# An antibody Fv on the strand-and-loop face of ferrous iron transport protein A

The surface covered by this antibody Fv was a patch of strands and connecting loops on ferrous iron transport protein A from Comamonadaceae. It presented arginines and acidic side chains next to a stretch rich in glycine, alanine and proline, whose small side chains leave the backbone accessible. All structures and binding effects described here came from computation, and none was measured in a laboratory.

Target sequence: MRIHPEPLTTPSAAESSLSDLDVGVVGVVTRLQMPDAAAERGRVARLLELGFLPGETVRVLARGPAGGEPLAVRVGDATFALRSHEAQHVRVARLGDIHR

Starting Fv: VH: DVQLQESGPSLVKPSQTLSLTCSVTGDTLNSPNWSWIRKFPGNRLEYMGYVGLFGRTNYNPSLKSRISITRDTSKNQYYLDLNSVTTEDTATYYCANVDFEYWGQGTLVTVSA VL: DIVLTQSPATLSVTPGNSVSLSCRASQSVIFILHWYQQKSHESPRLLIKFVSQLASGIPSRFSGSGSGTDFTLSINSVETEDFGMYFCQQDLVTPRTFGGGTKLEIK

A model of the two together, with the target as the first chain:
Amino acid sequence: MRIHPEPLTTPSAAESSLSDLDVGVVGVVTRLQMPDAAAERGRVARLLELGFLPGETVRVLARGPAGGEPLAVRVGDATFALRSHEAQHVRVARLGDIHR
Amino acid sequence: DVQLQESGPSLVKPSQTLSLTCSVTGDTLNSPNWSWIRKFPGNRLEYMGYVGLFGRTNYNPSLKSRISITRDTSKNQYYLDLNSVTTEDTATYYCANVDFEYWGQGTLVTVSA
Amino acid sequence: DIVLTQSPATLSVTPGNSVSLSCRASQSVIFILHWYQQKSHESPRLLIKFVSQLASGIPSRFSGSGSGTDFTLSINSVETEDFGMYFCQQDLVTPRTFGGGTKLEIK
């Protein structure tokens, strides 16, 4: 039986939180982080309803003047004002780090 | 830099489909999503919709049953189809990135019998 | 849909004077409002994003202010190349909408 390495061992794009993306950097949603607390699972469902779906492109377009909040975030063609703790549930990889 | 150019017919008859092409040149990694906007006589601008990197679309509800936006990644081209046009669809049509930072030159389409 | 009402519809100004253009939203857009310039026979050009951030290459005589529902574009010492149409655009509430425009013309 032959053993071969997977031919698509791409450089692993560092997964980070959407709240940590620099302004203007294009990210791709990789997953939504499941909260441990049941009370916070509705927050994740809200983000999915807003269009934060795996495979969708996202960007932080602007940060608020004091404290860096709210973040103006674009997903697809929609823009939302999110707090950092809301955006933290969205896991992203930078588009420039994704190779095929 | 990114450059956009619209192309297609300048005259379309009522009830037909208006079909336009946007050709994009330059580095698209920073602007993976593309949109169409139109400007009516009298200076009213209307966002029509977008197509994303992986083919996802979203359309202005005012157009949702009539509009289709598609892409051909190999040609770096984006397409607008607007079905069942009337004279009220007479406008200058622009393609732009989703942030409206880059715009094509615009193409006037007249819908007339 | 969010309606953006721009006033005045037409503003006549002598070059060298300063002007302010108003944009009022039918409901709050927080700070997610942008301004565009369109000269005759040209495409729209982004001037200001997020109320007050100048877009790349835009002269500092342009500035923006406001929040919530009331926004202002100011041009300090208008130059001859500034004449044309100015549109505000809200980007918070779907569908994305533009104002009706203000025409800036030579007095």
């Amino acid at each position: 039986m032959r053993i071969h390495p997977e031919p698509l061992t791409t450089p692993s794009a560092a997964e980070s939180s959407l709240s940590d993306l620099d302004v203007g950097v294009v990210g791709v949603v990789t997953r939504l982080q499941m909260p441990d607390a049941a009370a916070e699972r509705g927050r994740v469902a809200r983000l999915l309803e807003l269009g934060f779906l795996p495979g969708e492109t996202v960007r932080v377009l602007a940060r608020g003047p004091a404290g860096g909040e709210p973040l103006a975030v674009r997903v697809g063609d929609a823009t939302f004002a999110l707090r950092s703790h809301e955006a933290q549930h969205v896991r992203v990889a930078r588009l420039g780090d994704i190779h095929r | 830099d990114v450059q956009l150019q619209e192309s297609g017919p300048s005259l379309v008859k009522p009830s037909q489909t208006l079909s336009l092409t946007c050709s994009v040149t330059g580095d698209t990694l920073n602007s993976p999503n593309w949109s169409w906007i139109r400007k009516f006589p009298g200076n009213r601008l209307e966002y029509m919709g977008y197509v994303g990197l992986f083919g996802r679309t979203n359309y202005n509800p005012s157009l949702k049953s009539r509009i289709s936006i598609t892409r051909d990644t190999s040609k770096n081209q984006y397409y607008l189809d607007l079905n069942s046009v009337t004279t009220e669809d007479t406008a200058t049509y622009y393609c732009a990135n989703v942030d409206f930072e880059y715009w094509g030159q615009g193409t006037l389409v007249t819908v007339s019998a | 849909d969010i309606v953006l009402t721009q006033s005045p519809a037409t503003l006549s100004v002598t070059p060298g004077n300063s002007v302010s253009l108003s944009c009022r939203a039918s409901q709050s857009v927080i700070f997610i409002l942008h301004w565009y310039q369109q000269k005759s026979h040209e495409s729209p050009r982004l001037l200001i994003k997020f109320v007050s951030q100048l877009a790349s290459g835009i002269p500092s005589r342009f500035s923006g202010s406001g929040s919530g529902t009331d926004f202002t574009l100011s041009i300090n010492s208008v130059e001859t190349e500034d004449f044309g149409m100015y549109f505000c655009q809200q980007d918070l509430v779907t569908p994305r909408t533009f104002g009706g425009g203000t025409k800036l013309e030579i007095k």

Residues were numbered sequentially along each chain, without an antibody numbering scheme. Each variant was built on and compared with the template, the best design up to that point, beginning with the starting Fv.

## The edges of the interface

The variant combining heavy-chain p.Pro32Asn and p.Leu53Pro was predicted to bind more tightly than the template. Pro32, in CDR1, had rested against target Val26 and Thr57, and Leu53, in CDR2, against target Thr57 and Leu95. Neither replacement kept a persistent contact. Light-chain Phe31 now reached target Arg63 and light-chain Ile32 reached target Ala72, while heavy-chain Asn58 and Val98 lost nonpolar contact with target Asp77 and Arg74, respectively. Releasing one edge may have let the other settle, but neither substitution could be credited alone. Both entered the template.

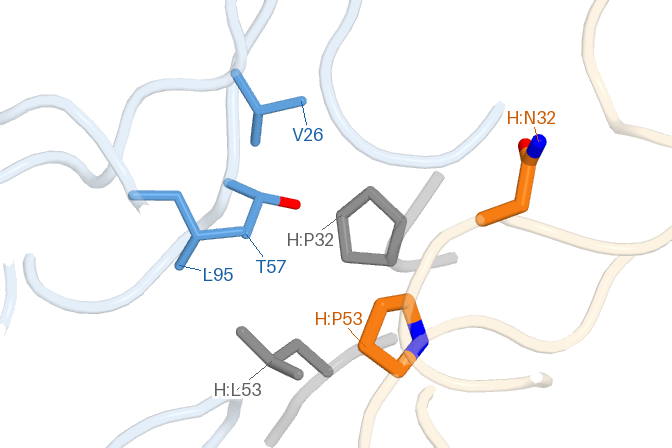
Heavy-chain p.Pro32Asn and p.Leu53Pro near target Val26, Thr57 and Leu95, with old side chains in gray, new ones in orange and target residues in blue. Each close-up shows one of several predicted models, with close polar atoms joined by dashes; only those that persist from model to model count as bonds in the text.

Predicted binding after light-chain p.Phe31Asn was sharply reduced. The CDR1 phenylalanine had lain across target Ala62, Arg63, Gly64 and Pro70, whereas the asparagine variant could not be placed reliably on the target. A small amide presumably could not replace the broad face that a ring offers to backbone and proline. The template kept Phe31.

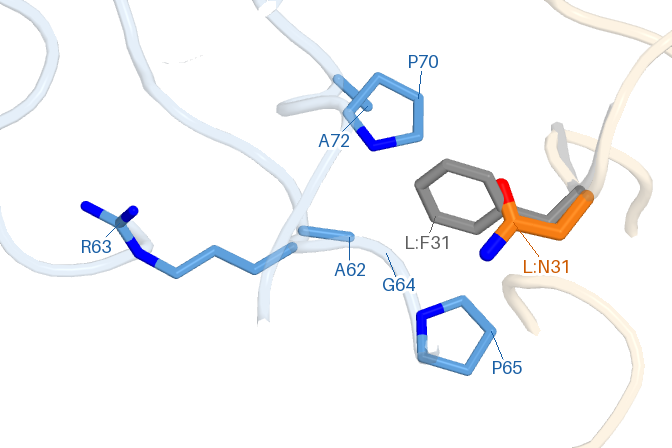
Light-chain p.Phe31Asn, laid onto the template's pose, with target Ala62, Arg63, Gly64, Pro65, Pro70 and Ala72.

## Heavy-chain CDR3 and the light-chain loops

According to the model, heavy-chain p.Val98Ala probably lowered affinity by a wide margin. Val98, in CDR3, had leaned against target Asp77, and with alanine no dependable complex emerged. That contact alone hardly explained so large an effect; the branched side chain may also have filled space or braced the short loop. Valine stayed.

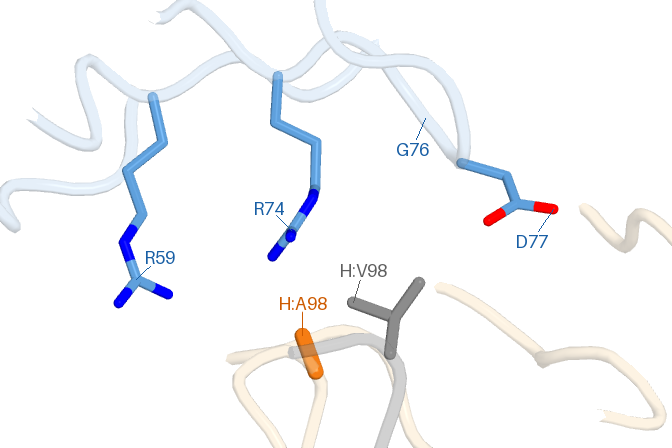
Heavy-chain p.Val98Ala with target Arg59, Arg74, Gly76 and Asp77.

The variant carrying light-chain p.Phe31Met and p.Asp91Asn was expected to bind far less tightly than the template. Besides the ring contacts of Phe31, it put at stake those of Asp91 in CDR3: a salt bridge to target Arg74 and a backbone hydrogen bond with target Thr79. Methionine is hydrophobic but flexible, and asparagine has the shape of aspartate without its charge. The binding mode became uncertain, and the loss could not be divided between the substitutions. Neither was kept.

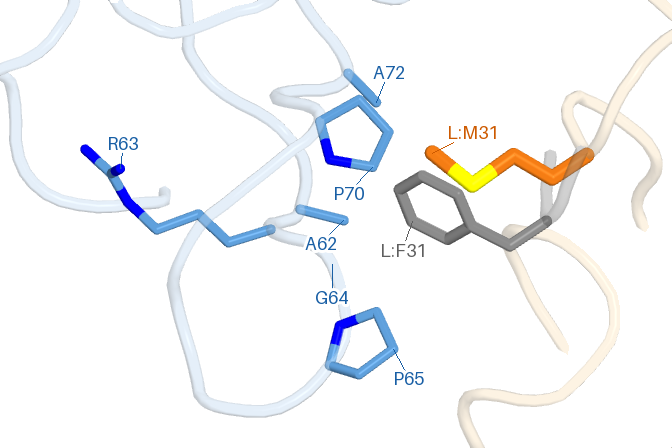
Light-chain p.Phe31Met with target Ala62, Arg63, Gly64, Pro65, Pro70 and Ala72.

Modelled binding after heavy-chain p.Asp99His fell steeply. Asp99, in CDR3, had formed salt bridges with target Arg59 and Arg74, and the histidine variant found no convincing position on the target. A bulkier, mostly neutral imidazole was probably a poor partner for neighbouring positive charges. The template retained aspartate.

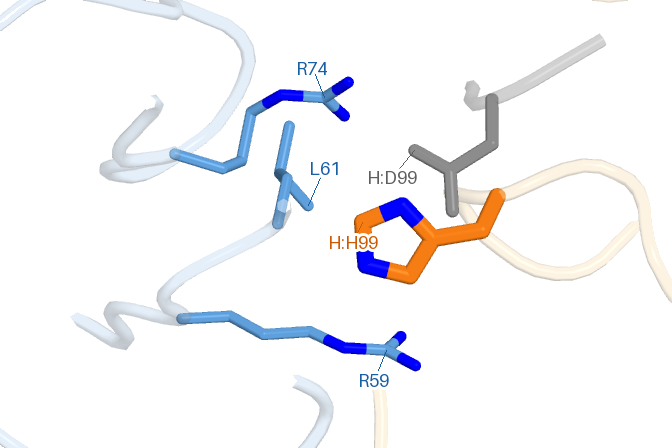
Heavy-chain p.Asp99His with target Arg59, Leu61 and Arg74.

In the model, light-chain p.Phe31Trp probably weakened binding. Tryptophan preserved the contacts with target Ala62, Arg63, Gly64 and Pro70 and added Ala72, and heavy-chain Val98 regained target Arg74. Light-chain Ile32, however, lost its contact with target Ala72. An aromatic ring thus seemed sufficient to preserve the complex, but the larger indole may have crowded its neighbour. It was not adopted.

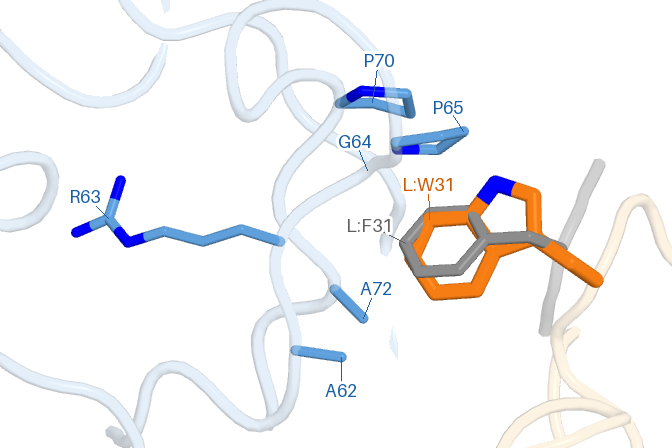
Light-chain p.Phe31Trp with target Ala62, Arg63, Gly64, Pro65, Pro70 and Ala72.

## Heavy-chain CDR2 and the light-chain contacts

The heavy-chain p.Pro53Ala variant was predicted to bind more tightly than the template. Neither proline nor alanine engaged the target consistently, but the Fv shifted its position and heavy-chain Asn58 again nestled against target Asp77. The benefit therefore appeared indirect: alanine may have relaxed the backbone constraint of proline without restoring the bulk of the original leucine. This variant became the template.

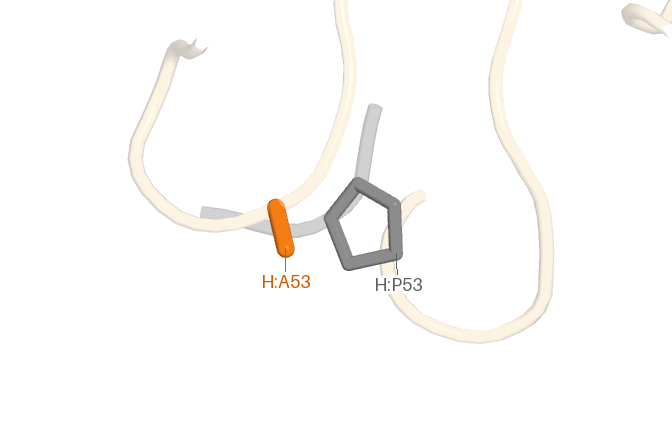
Heavy-chain p.Pro53Ala, with no target residue close enough to be drawn.

Computed binding after heavy-chain p.Asn58Asp was reduced. Asn58 had both touched target Asp77 and formed a hydrogen bond with it. Aspartate, although nearly identical in shape, lacks the amide donor and placed a negative charge beside another. A new hydrogen bond from heavy-chain Asn33 to the backbone of target Gly76 apparently did not compensate, and asparagine was retained.

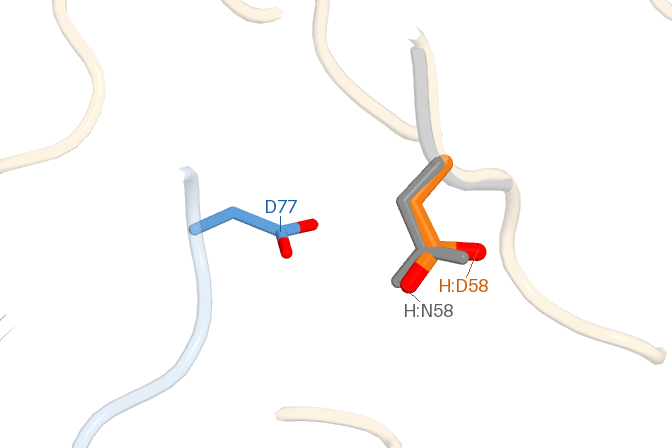
Heavy-chain p.Asn58Asp with target Asp77.

By the model's estimate, light-chain p.Asp91Leu probably cost a great deal of affinity. Where Asp91 had paired with target Arg74 and made its backbone hydrogen bond with target Thr79, leucine yielded no trustworthy arrangement of the complex. A hydrocarbon side chain would leave the arginine without this counter-charge, a likely reason for the loss. The template was unchanged.

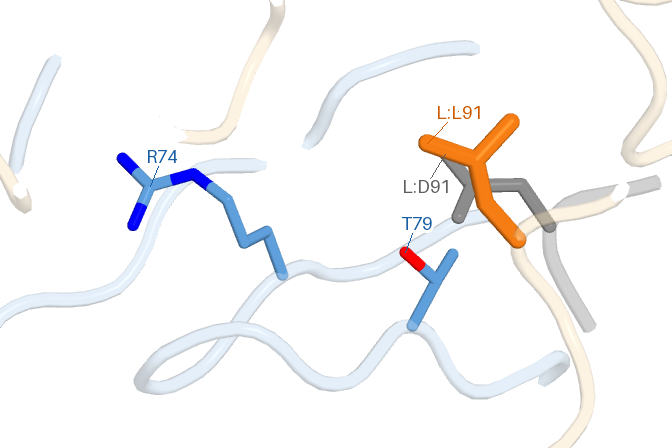
Light-chain p.Asp91Leu with target Arg74 and Thr79.

The variant joining heavy-chain p.Phe54Tyr to light-chain p.Asp91Asn was expected to bind much less tightly than the template. Phe54, in CDR2, had only grazed target Gly55, while Asp91 had held the salt bridge to target Arg74. The complex could not be modelled with assurance. Loss of the charge was the likelier cause, since every variant lacking Asp91 had fared badly, but the tyrosine was never tested alone. Both substitutions were dropped.

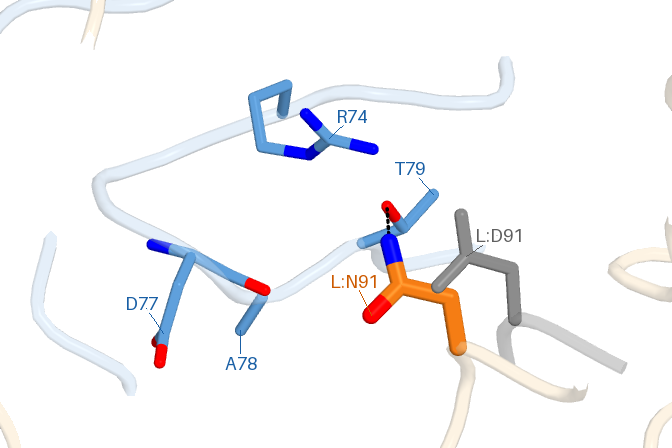
Light-chain p.Asp91Asn with target Arg74, Asp77, Ala78 and Thr79.

Predicted binding after light-chain p.Phe31Thr was greatly reduced. The ring's spread over target Ala62, Arg63, Gly64 and Pro70 gave way to an unresolved binding mode. Short, branched threonine presumably covered too little of this segment, much as asparagine had. Phenylalanine remained.

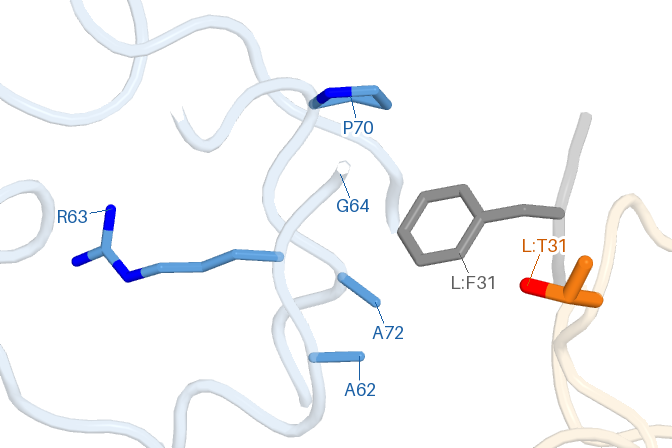
Light-chain p.Phe31Thr with target Ala62, Arg63, Gly64, Pro70 and Ala72.

According to the model, heavy-chain p.Tyr50Asn together with light-chain p.Arg96Ser probably lowered affinity severely. Tyr50, in heavy-chain CDR2, had covered target Gly76 and Asp77, and Arg96, in light-chain CDR3, had stood near the like charge of target Arg74. With both shortened, no reliable placement was found. Any relief of repulsion may have been outweighed by the space left empty, although the separate effects were unknown. Neither was carried forward.

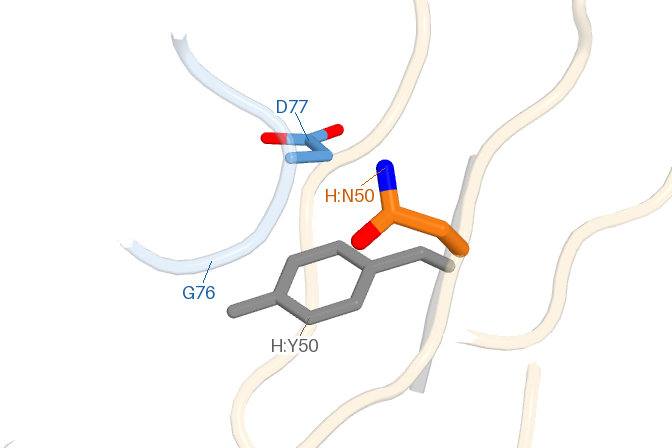
Heavy-chain p.Tyr50Asn, laid onto the template's pose, with target Gly76 and Asp77.

## The exposed backbone and the target arginines

The light-chain p.Phe31Tyr variant was predicted to bind more tightly than the template. Tyrosine kept the contacts of phenylalanine with target Ala62, Arg63, Gly64 and Pro70 and extended them to Pro65 and Ala72. It also formed hydrogen bonds with the backbone of target Ala62, Gly64, Pro70 and Ala72. The added hydroxyl seemed to reach main-chain polar groups that phenylalanine could not satisfy, while the ring continued to cover the segment. Tyr31 entered the template.

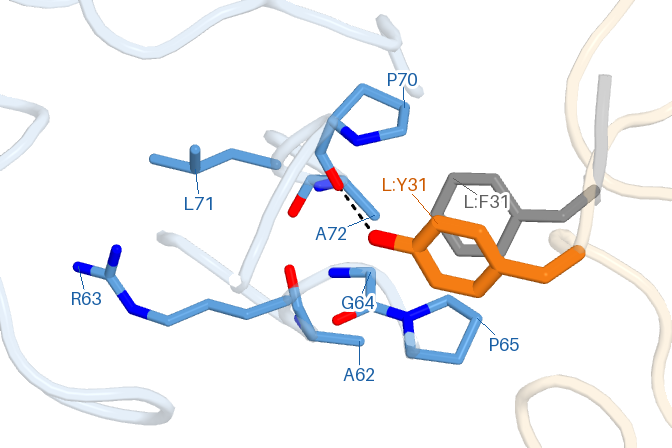
Light-chain p.Phe31Tyr with target Ala62, Arg63, Gly64, Pro65, Pro70, Leu71 and Ala72.

Modelled binding after heavy-chain p.Ser31Tyr combined with light-chain p.Tyr31Trp was reduced. In heavy-chain CDR1, serine had brushed target Arg2 and Ile3; tyrosine met target Leu95 instead, and nearby Asn33 gained contact with target Gly76. In the light chain, tryptophan covered the same residues as tyrosine but made none of its backbone hydrogen bonds, and Ile30 and Ile32 lost target Pro70 and Ala72, respectively. This echoed the earlier tryptophan variant, though the heavy-chain substitution may have contributed. Neither was kept.

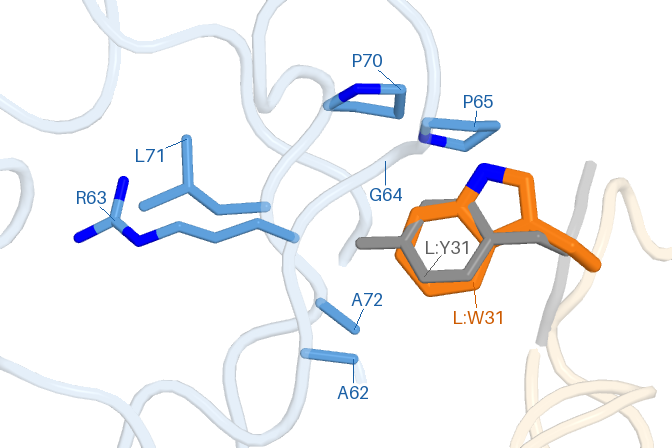
Light-chain p.Tyr31Trp with target Ala62, Arg63, Gly64, Pro65, Pro70, Leu71 and Ala72.

In the model, heavy-chain p.Asp99His, now made on the Tyr31 template, probably lowered affinity drastically. The salt bridges from Asp99 to target Arg59 and Arg74 were again exchanged for an ill-defined complex. The added light-chain hydrogen bonds apparently could not make up for the missing carboxylate, and Asp99 stayed.

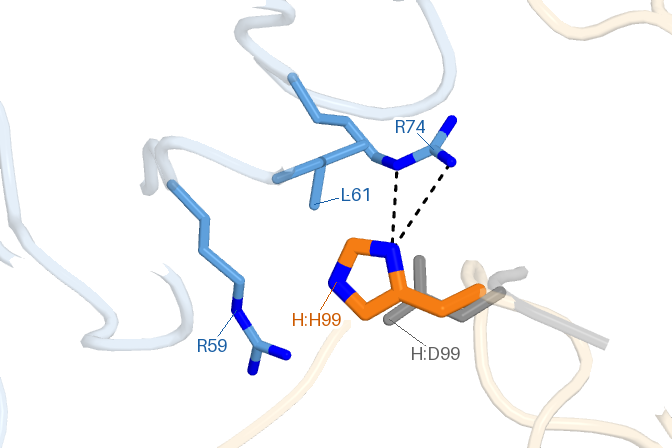
Heavy-chain p.Asp99His, made on the Tyr31 template, with target Arg59, Leu61 and Arg74.

The light-chain p.Tyr31Ser variant was expected to bind far less tightly than the template. Tyrosine had supplied both ring contacts and backbone hydrogen bonds between target Ala62 and Ala72, whereas serine gave no credible docked structure. As with threonine, a hydroxyl alone appeared insufficient without a ring to cover the surface and carry it into position. Tyrosine was retained.

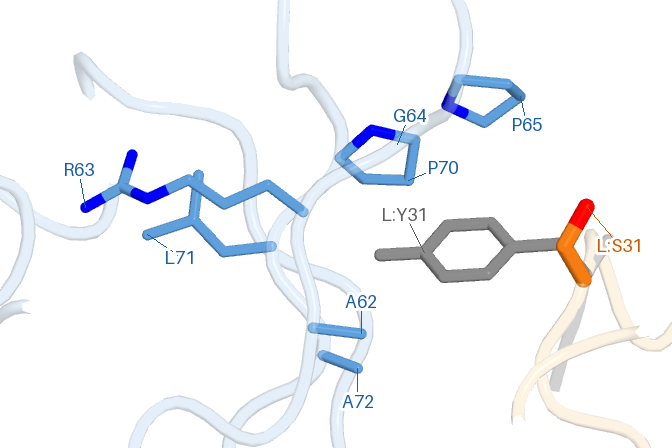
Light-chain p.Tyr31Ser, laid onto the template's pose, with target Ala62, Arg63, Gly64, Pro65, Pro70, Leu71 and Ala72.

Computed binding after light-chain p.Arg96Gln was reduced. Glutamine removed the positive charge near target Arg74 and formed a hydrogen bond with the backbone of target Asp77. Both changes looked favourable, so the contacts did not explain the result. Arginine may have helped organise the binder's own acidic residues, and it remained in place.

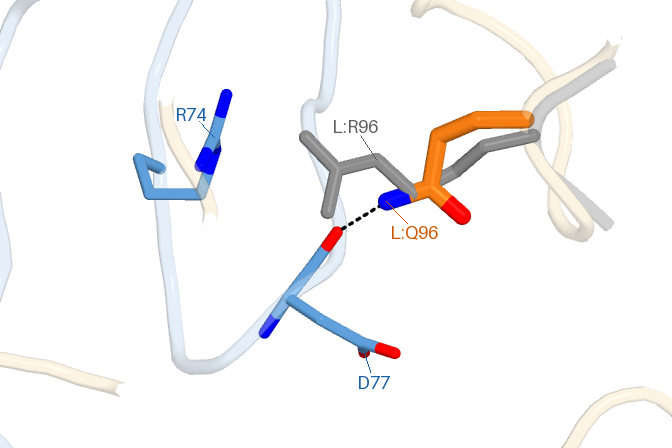
Light-chain p.Arg96Gln with target Arg74 and Asp77.

## The assembled interface

The best design overall was the template carrying heavy-chain p.Pro32Asn and p.Leu53Ala (reached by way of proline) and light-chain p.Phe31Tyr. It was predicted to bind far better than the starting Fv, and its interface was modelled with confidence.

Final Fv: VH: DVQLQESGPSLVKPSQTLSLTCSVTGDTLNSNNWSWIRKFPGNRLEYMGYVGAFGRTNYNPSLKSRISITRDTSKNQYYLDLNSVTTEDTATYYCANVDFEYWGQGTLVTVSA VL: DIVLTQSPATLSVTPGNSVSLSCRASQSVIYILHWYQQKSHESPRLLIKFVSQLASGIPSRFSGSGSGTDFTLSINSVETEDFGMYFCQQDLVTPRTFGGGTKLEIK

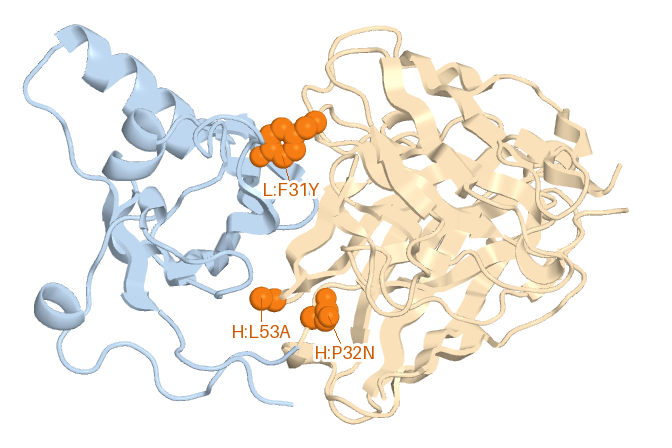
The whole final complex, with the target in pale blue, the binder in pale orange and side chains that differ from the start as orange spheres.

## What the target asked of a binder

The predictions favoured carboxylates facing the target arginines: heavy-chain Asp99 for Arg59 and Arg74, and light-chain Asp91 for Arg74. Over the target segment from Ala62 to Ala72 they favoured tyrosine at light-chain position 31, ahead of phenylalanine and then tryptophan. Around target Asp77 they favoured a neutral hydrogen-bond donor, heavy-chain Asn58, and the branched bulk of heavy-chain Val98.

Other contacts in the final model were not tested individually. Heavy-chain Tyr47 and Tyr50 flanked target Asp77, heavy-chain Asp27 and Arg56 paired with target Arg2 and Glu56, and light-chain Ile30, Ile32 and Phe50 surrounded Tyr31 with hydrophobic contacts. The original contacts of heavy-chain positions 32 and 53 appeared dispensable, and alanine was preferred to proline at 53.

The predictions argued against neutralising heavy-chain Asp99 or light-chain Asp91, putting a small polar residue at light-chain position 31, trimming heavy-chain Val98, or setting an acid against target Asp77. They also favoured keeping light-chain Arg96, despite the like charge beside it.